Side chains at the interface of a minibinder and a helix-turn-helix protein

The starting design is a 68-residue helical minibinder that lays its first helix against a helix-turn-helix protein from Alphaproteobacteria. All structures and binding outcomes here are computed predictions, not experimental measurements.

Target sequence: MLTAKQIRAARALLGWSQADLATVTKLSVPTIKRMEGPRGPDSSTAANVAAVQRALEDADVQFIAEGELSPDGGVGVRLRKEKPNAV

Starting binder sequence: AGESPQAIADDFRLLFELSGPRDIARAERVVDSAIARVDAENASDGEKREAKRQLRQLLAEQKRRILS

Predicted structure:
Amino acid sequence: MLTAKQIRAARALLGWSQADLATVTKLSVPTIKRMEGPRGPDSSTAANVAAVQRALEDADVQFIAEGELSPDGGVGVRLRKEKPNAV
Amino acid sequence: AGESPQAIADDFRLLFELSGPRDIARAERVVDSAIARVDAENASDGEKREAKRQLRQLLAEQKRRILS
């Protein structure tokens, strides 16, 4: 499940502000702020959460499930097949 | 906007805790973008300087992970 920390990290990875994410997803900045707040994506509709996840994945962000990269690793983010010279 | 220099640094700390970019050139571009965002904020020179220090430290740590 997508988490507030993953959204914040994904934006940082892409160099996007909250306003940039709102623009790409066609959501409001307050909606993005709530998803990144203490309740995380549970503060929003499943459709809005899916839109955020899709927008980030379309920008080549890969979300890493708990434990996927290491036995005691939590959830994570990375660029899909990080490439030299990817922009 | 409305993001303080420390909030920007906190977001990038989360990125590197959650694996971060595995390409050195990408990691450098991400941190350079973050530094530019910090400099654009309406905040004290001290707040900006501290956030940039944290960002540069995070980059150095990520480079070590990539190269290890």

Binder E3 forms a salt bridge with target R11, and binder D11 with target R8 and R11. Binder F12, L14, L15 and L18 cover target K5, R8, A9, A12 and L13, and L18 also makes a backbone hydrogen bond with target V77. Binder R22 rests against target E82 and binder R26 against target L79, while binder R37 lies near the similarly positive target R11. Each step mutates the best design so far, called the parent.

Step 1. Q: Are R26L and R37E likely to hurt the interaction? A: Yes, they likely hurt it badly. In the parent, these second-helix arginines lie beside target L79 and R11, respectively. The variant cannot be placed reliably on the target, so its contacts offer no explanation, and neither mutation can be singled out.

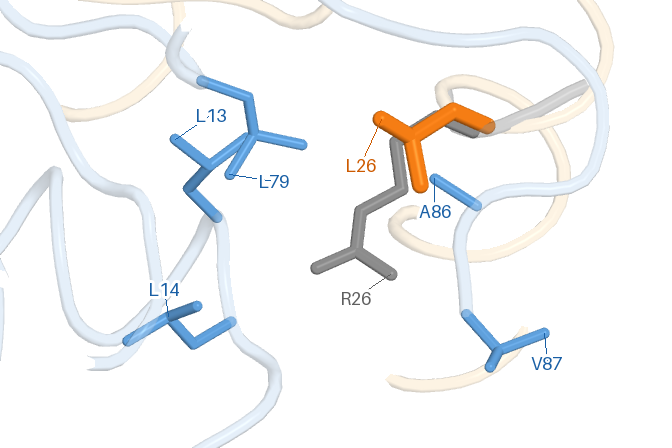
R26L laid onto the parent's pose, with the old side chain gray, the new one orange and target residues, including L13, L14 and L79, blue. Here and below, any dashes link polar atoms that lie close in one sampled model; the text follows the consensus of the predictions, so the two can differ.

Step 2. Q: Is the A1S version a better binder than the parent? A: Yes, it is predicted to be better, and it becomes the parent. The terminal alanine only grazes target K33, and serine has no lasting contact. Binder E3 gains a hydrogen bond to the backbone of target Q18, so the benefit may be indirect.

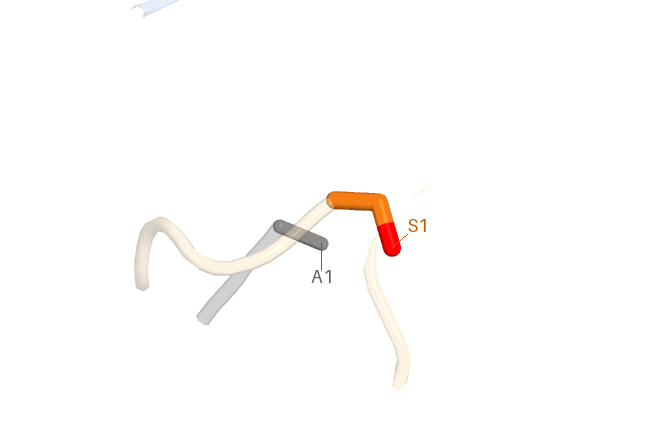
A1S, with no target residue near enough to draw.

Step 3. Q: Does R26K strengthen the binder's hold? A: No, predicted binding stays roughly where it was, and the parent stands. Lysine keeps the positive charge but only brushes target L79, suggesting that arginine's fuller contact there contributes little.

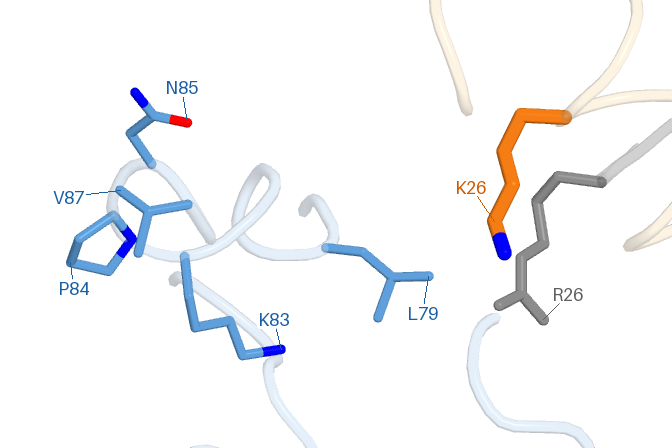
R26K beside target L79, K83 and P84.

Step 4. Q: Are L18N and R37H likely to harm binding? A: Yes, the expected harm is large. Binder L18, which lies against target K5, turns polar, while histidine replaces the arginine near target R11. No dependable binding arrangement emerges. Losing leucine's nonpolar packing is a plausible cause, but the two effects cannot be separated.

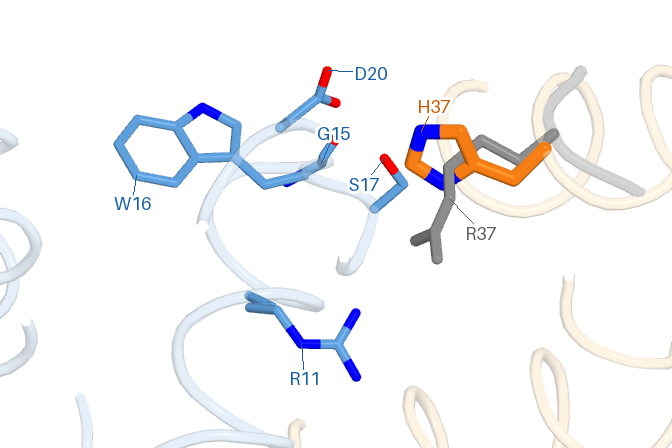
R37H laid onto the parent's pose, near target R11, W16 and S17.

Step 5. Q: Does L18R alone make a better binder than the parent? A: No, it is predicted to be far poorer. The variant has no well-defined position on the target. A positive side chain replaces the leucine beside target K5, so charge repulsion may add to the loss of nonpolar packing.

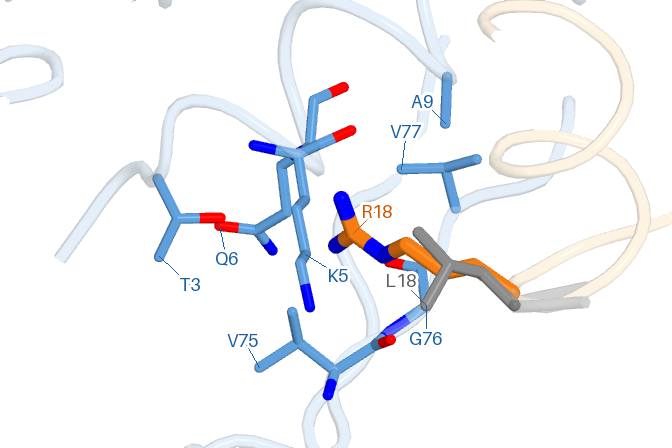
L18R laid onto the parent's pose, among target K5, Q6, A9 and V77.

Step 6. Q: Do E3L and R37M tighten the hold on the target? A: No, modelled binding gets much weaker. Both mutations remove charges near target R11, and the variant's placement is uncertain. Leucine cannot form the salt bridge that binder E3 makes from its loop, which may matter, although R37M could also contribute.

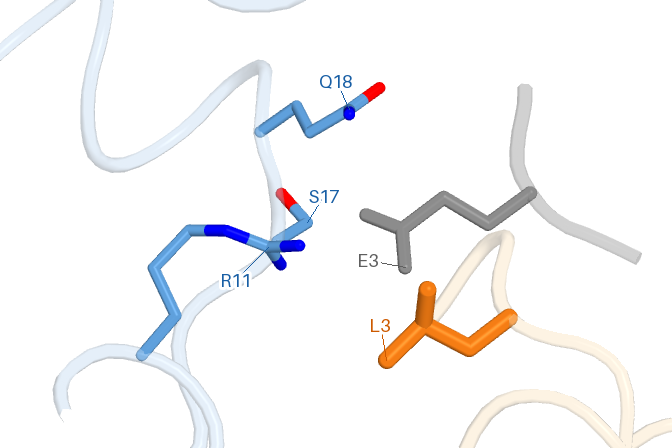
E3L with target R11, S17 and Q18.

Step 7. Q: Is E3G likely to hurt the interaction? A: Yes, it likely does, so the parent still carries only A1S. Glutamate pairs with target R11 and both touches target Q18 and hydrogen-bonds to its backbone. Glycine keeps none of this, which supports a role for the acidic side chain.

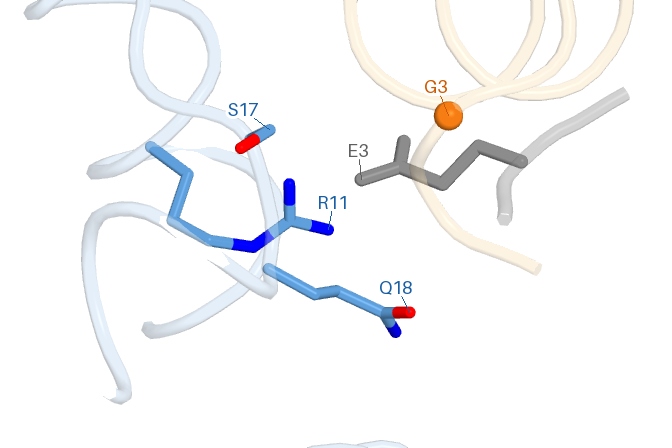
E3G with target R11, S17 and Q18.

Step 8. Q: Is the version with L15A and P21L better than the parent? A: Yes, it is predicted to bind better, and both mutations carry forward. In the first helix, alanine keeps contact with target A9 and L13 but gives up A12. In the following loop, leucine loses proline's contact with target L13. Meanwhile, binder L18 gains target Q6 and A9, and binder R37 hydrogen-bonds to the backbone of target W16. The helix may settle more snugly, though neither mutation is tested alone.

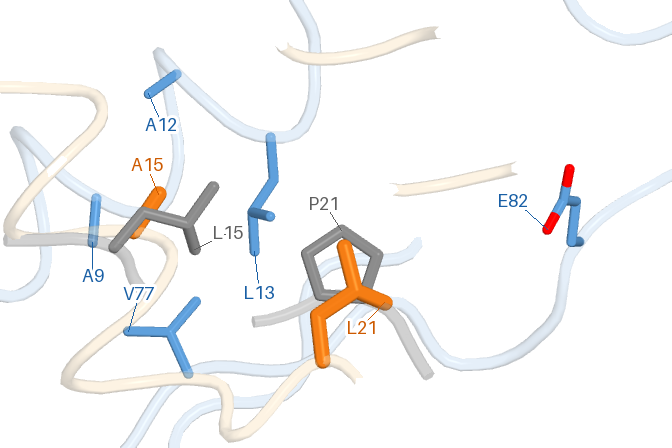
L15A and P21L with target A9, A12, L13 and V77.

Step 9. Q: Do F12V and R26L strengthen the binder's hold? A: Yes, predicted binding strengthens greatly, making this the new parent. In the first helix, valine only skims target A12, where phenylalanine sits firmly. Binder L26 stays against target L79 but lacks arginine's packing and salt bridge with target E82. Less bulk at position 12 or a nonpolar match at 26 may help, but the contacts alone do not explain the gain. R26L also appears in step 1, so its companion mutation or the parent seems to matter.

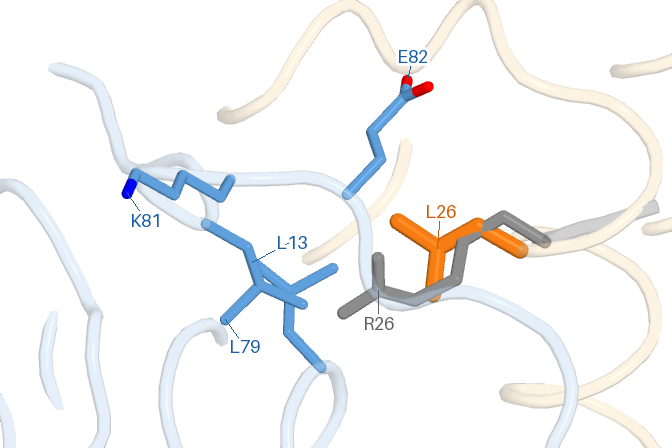
R26L with target L13, L79 and E82.

Step 10. Q: Are S19I and A25Q likely to damage the interaction? A: Yes, they likely weaken it. Isoleucine touches target L13 and V77, as serine does, and second-helix position 25 has no steady contact either way. However, binder A15 loses target L13, and binder L18 loses target Q6 and A9. The bulkier residue 19 may nudge the first helix away.

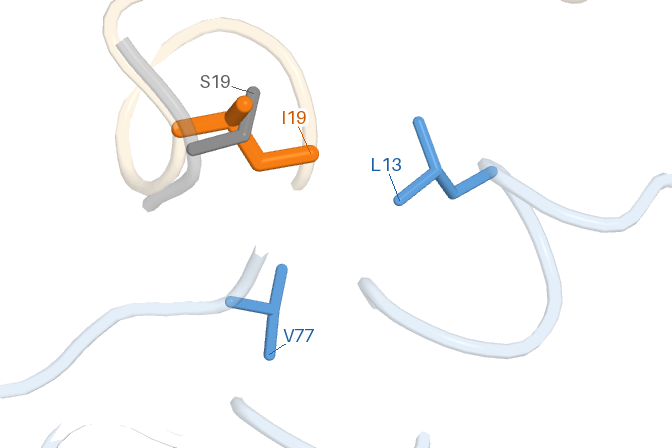
S19I beside target L13 and V77.

Step 11. Q: Is the version with L14V and R29A a better binder? A: No, it is predicted to be on par with the parent, which stays. Valine keeps leucine's contact with target K5 but not R8, and second-helix position 29 remains off the interface. Target V77 trades packing with binder S19 for binder L18, perhaps an even exchange.

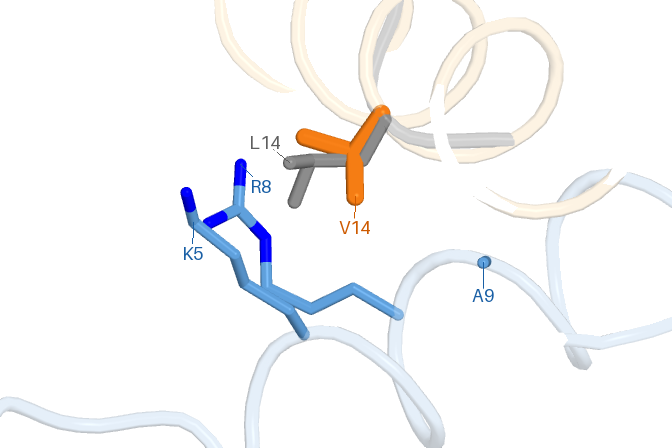
L14V with target K5, R8 and A9.

Step 12. Q: Do D10E and S19I strengthen binding? A: No, computed binding gets weaker. Either acid at first-helix position 10 merely grazes target R8. Isoleucine again meets target L13 and V77, while binder A15 loses target L13 and binder L18 loses its backbone bond to target V77. S19I is common to both this step and step 10, making it the likelier cause.

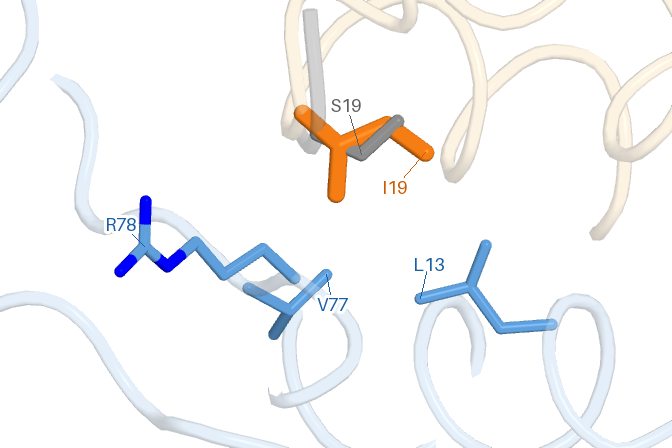
S19I with target L13, V77 and R78.

Step 13. Q: Are V30I and G46A likely to hurt the interaction? A: No, it probably stays the same, and neither is kept. Valine and isoleucine both rest on target L13 from the second helix, which suggests room for either. Position 46, in the third helix, has no regular target contact.

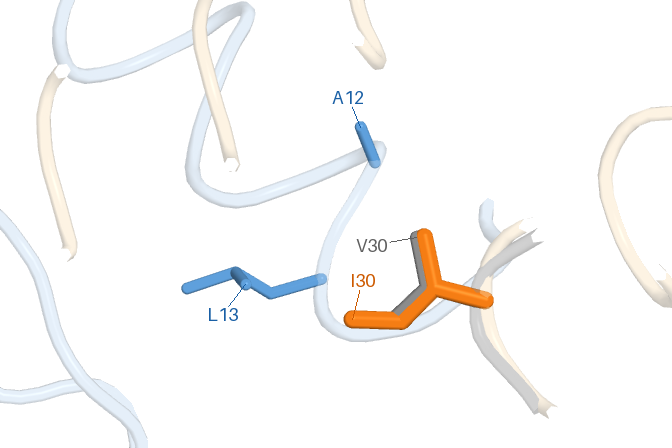
V30I beside target A12 and L13.

Step 14. Q: Do L14A and E47K make a better binder than the parent? A: No, the designs are predicted to be on par, and the parent remains. Alanine keeps target K5 and swaps R8 for A9, while third-helix position 47 stays clear. Binder E17 gains a salt bridge with target K5, possibly offsetting the smaller side chain, and packing against target V77 again passes from binder S19 to L18.

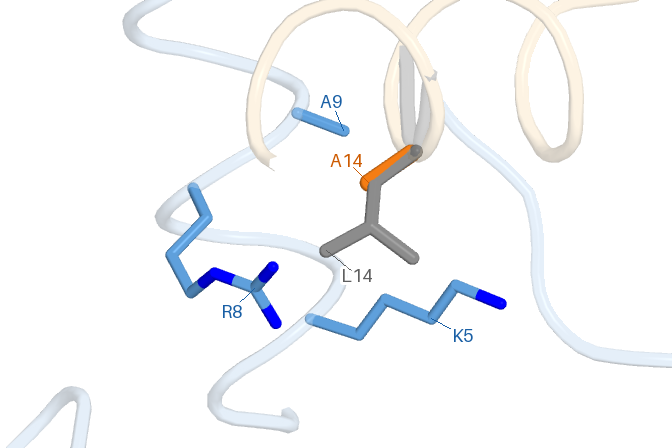
L14A with target K5, R8 and A9.

Step 15. Q: Do D11E and L18R improve the binder's grip? A: No, predicted binding gets much weaker. Binder E11 keeps the salt bridge with target R11 but loses the one with R8. Binder R18 retains the backbone bond to target V77 and adds a hydrogen bond to the backbone of V75, yet forfeits leucine's packing and brings positive charge beside target K5. Binder E3 also loses target S17. Step 5 suggests that L18R could suffice, leaving the share of D11E unknown.

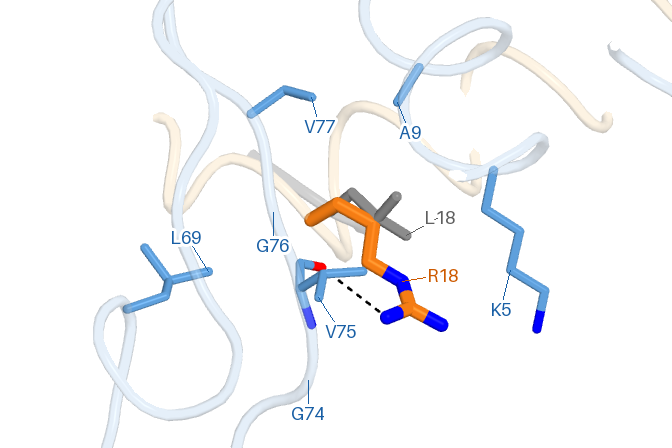
L18R with target K5, V75, G76 and V77.

Step 16. Q: Are D23H and R37L likely to hurt binding? A: No, it probably stays about the same, and the parent is retained. The mutations remove like-charge pairings between binder loop residue D23 and target E82, and between binder R37 and target R11. Leucine now touches target S17. Other losses may cancel any benefit: binder E3 loses target S17 and its hydrogen bond to Q18, and binder D11 loses packing against target R8.

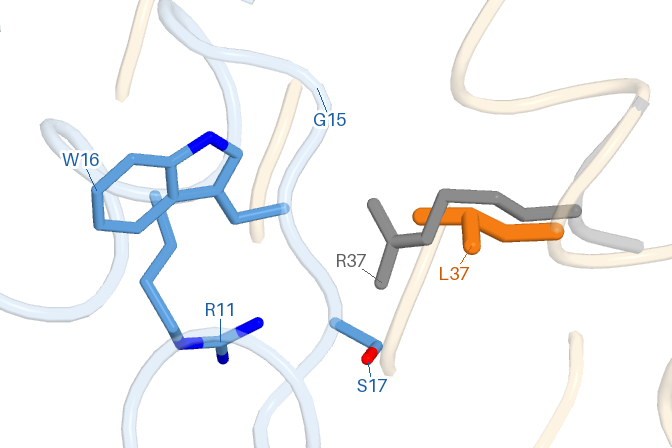
R37L with target R11, W16 and S17.

The best design overall comes from step 9. It carries A1S, F12V, L15A, P21L and R26L, has a confidently modelled interface, and is predicted to bind far better than the start.

Final binder sequence: SGESPQAIADDVRLAFELSGLRDIALAERVVDSAIARVDAENASDGEKREAKRQLRQLLAEQKRRILS

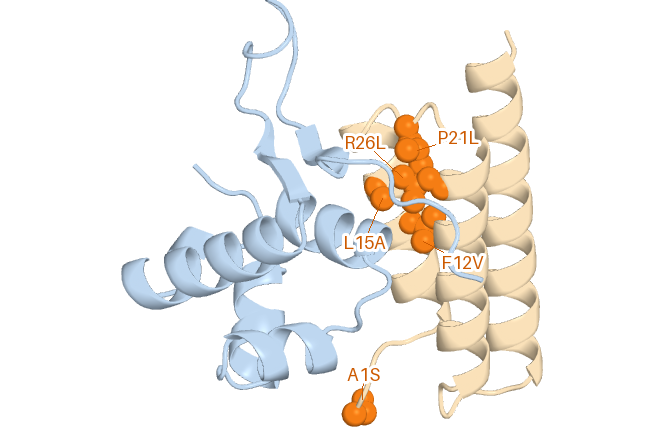
The final complex, with the target pale blue, the binder pale orange and side chains that differ from the start as orange spheres.

For this target, the predictions favor acidic residues beside a compact nonpolar face. Binder E3 and D11 pair with the target's R8 and R11 patch, with the clearest evidence for E3. Leucine at binder position 18 fits against target K5, Q6, A9 and G76 while its backbone bonds to V77. Smaller nonpolar residues at binder positions 12 and 15, and leucine at 26 facing target L79, are favored as parts of paired changes. Binder position 14 tolerates smaller side chains, and position 30 accepts valine or isoleucine. The predictions argue against losing the acid at binder position 3, placing arginine or probably asparagine at 18, and, less directly, replacing the small serine at 19 with bulky isoleucine.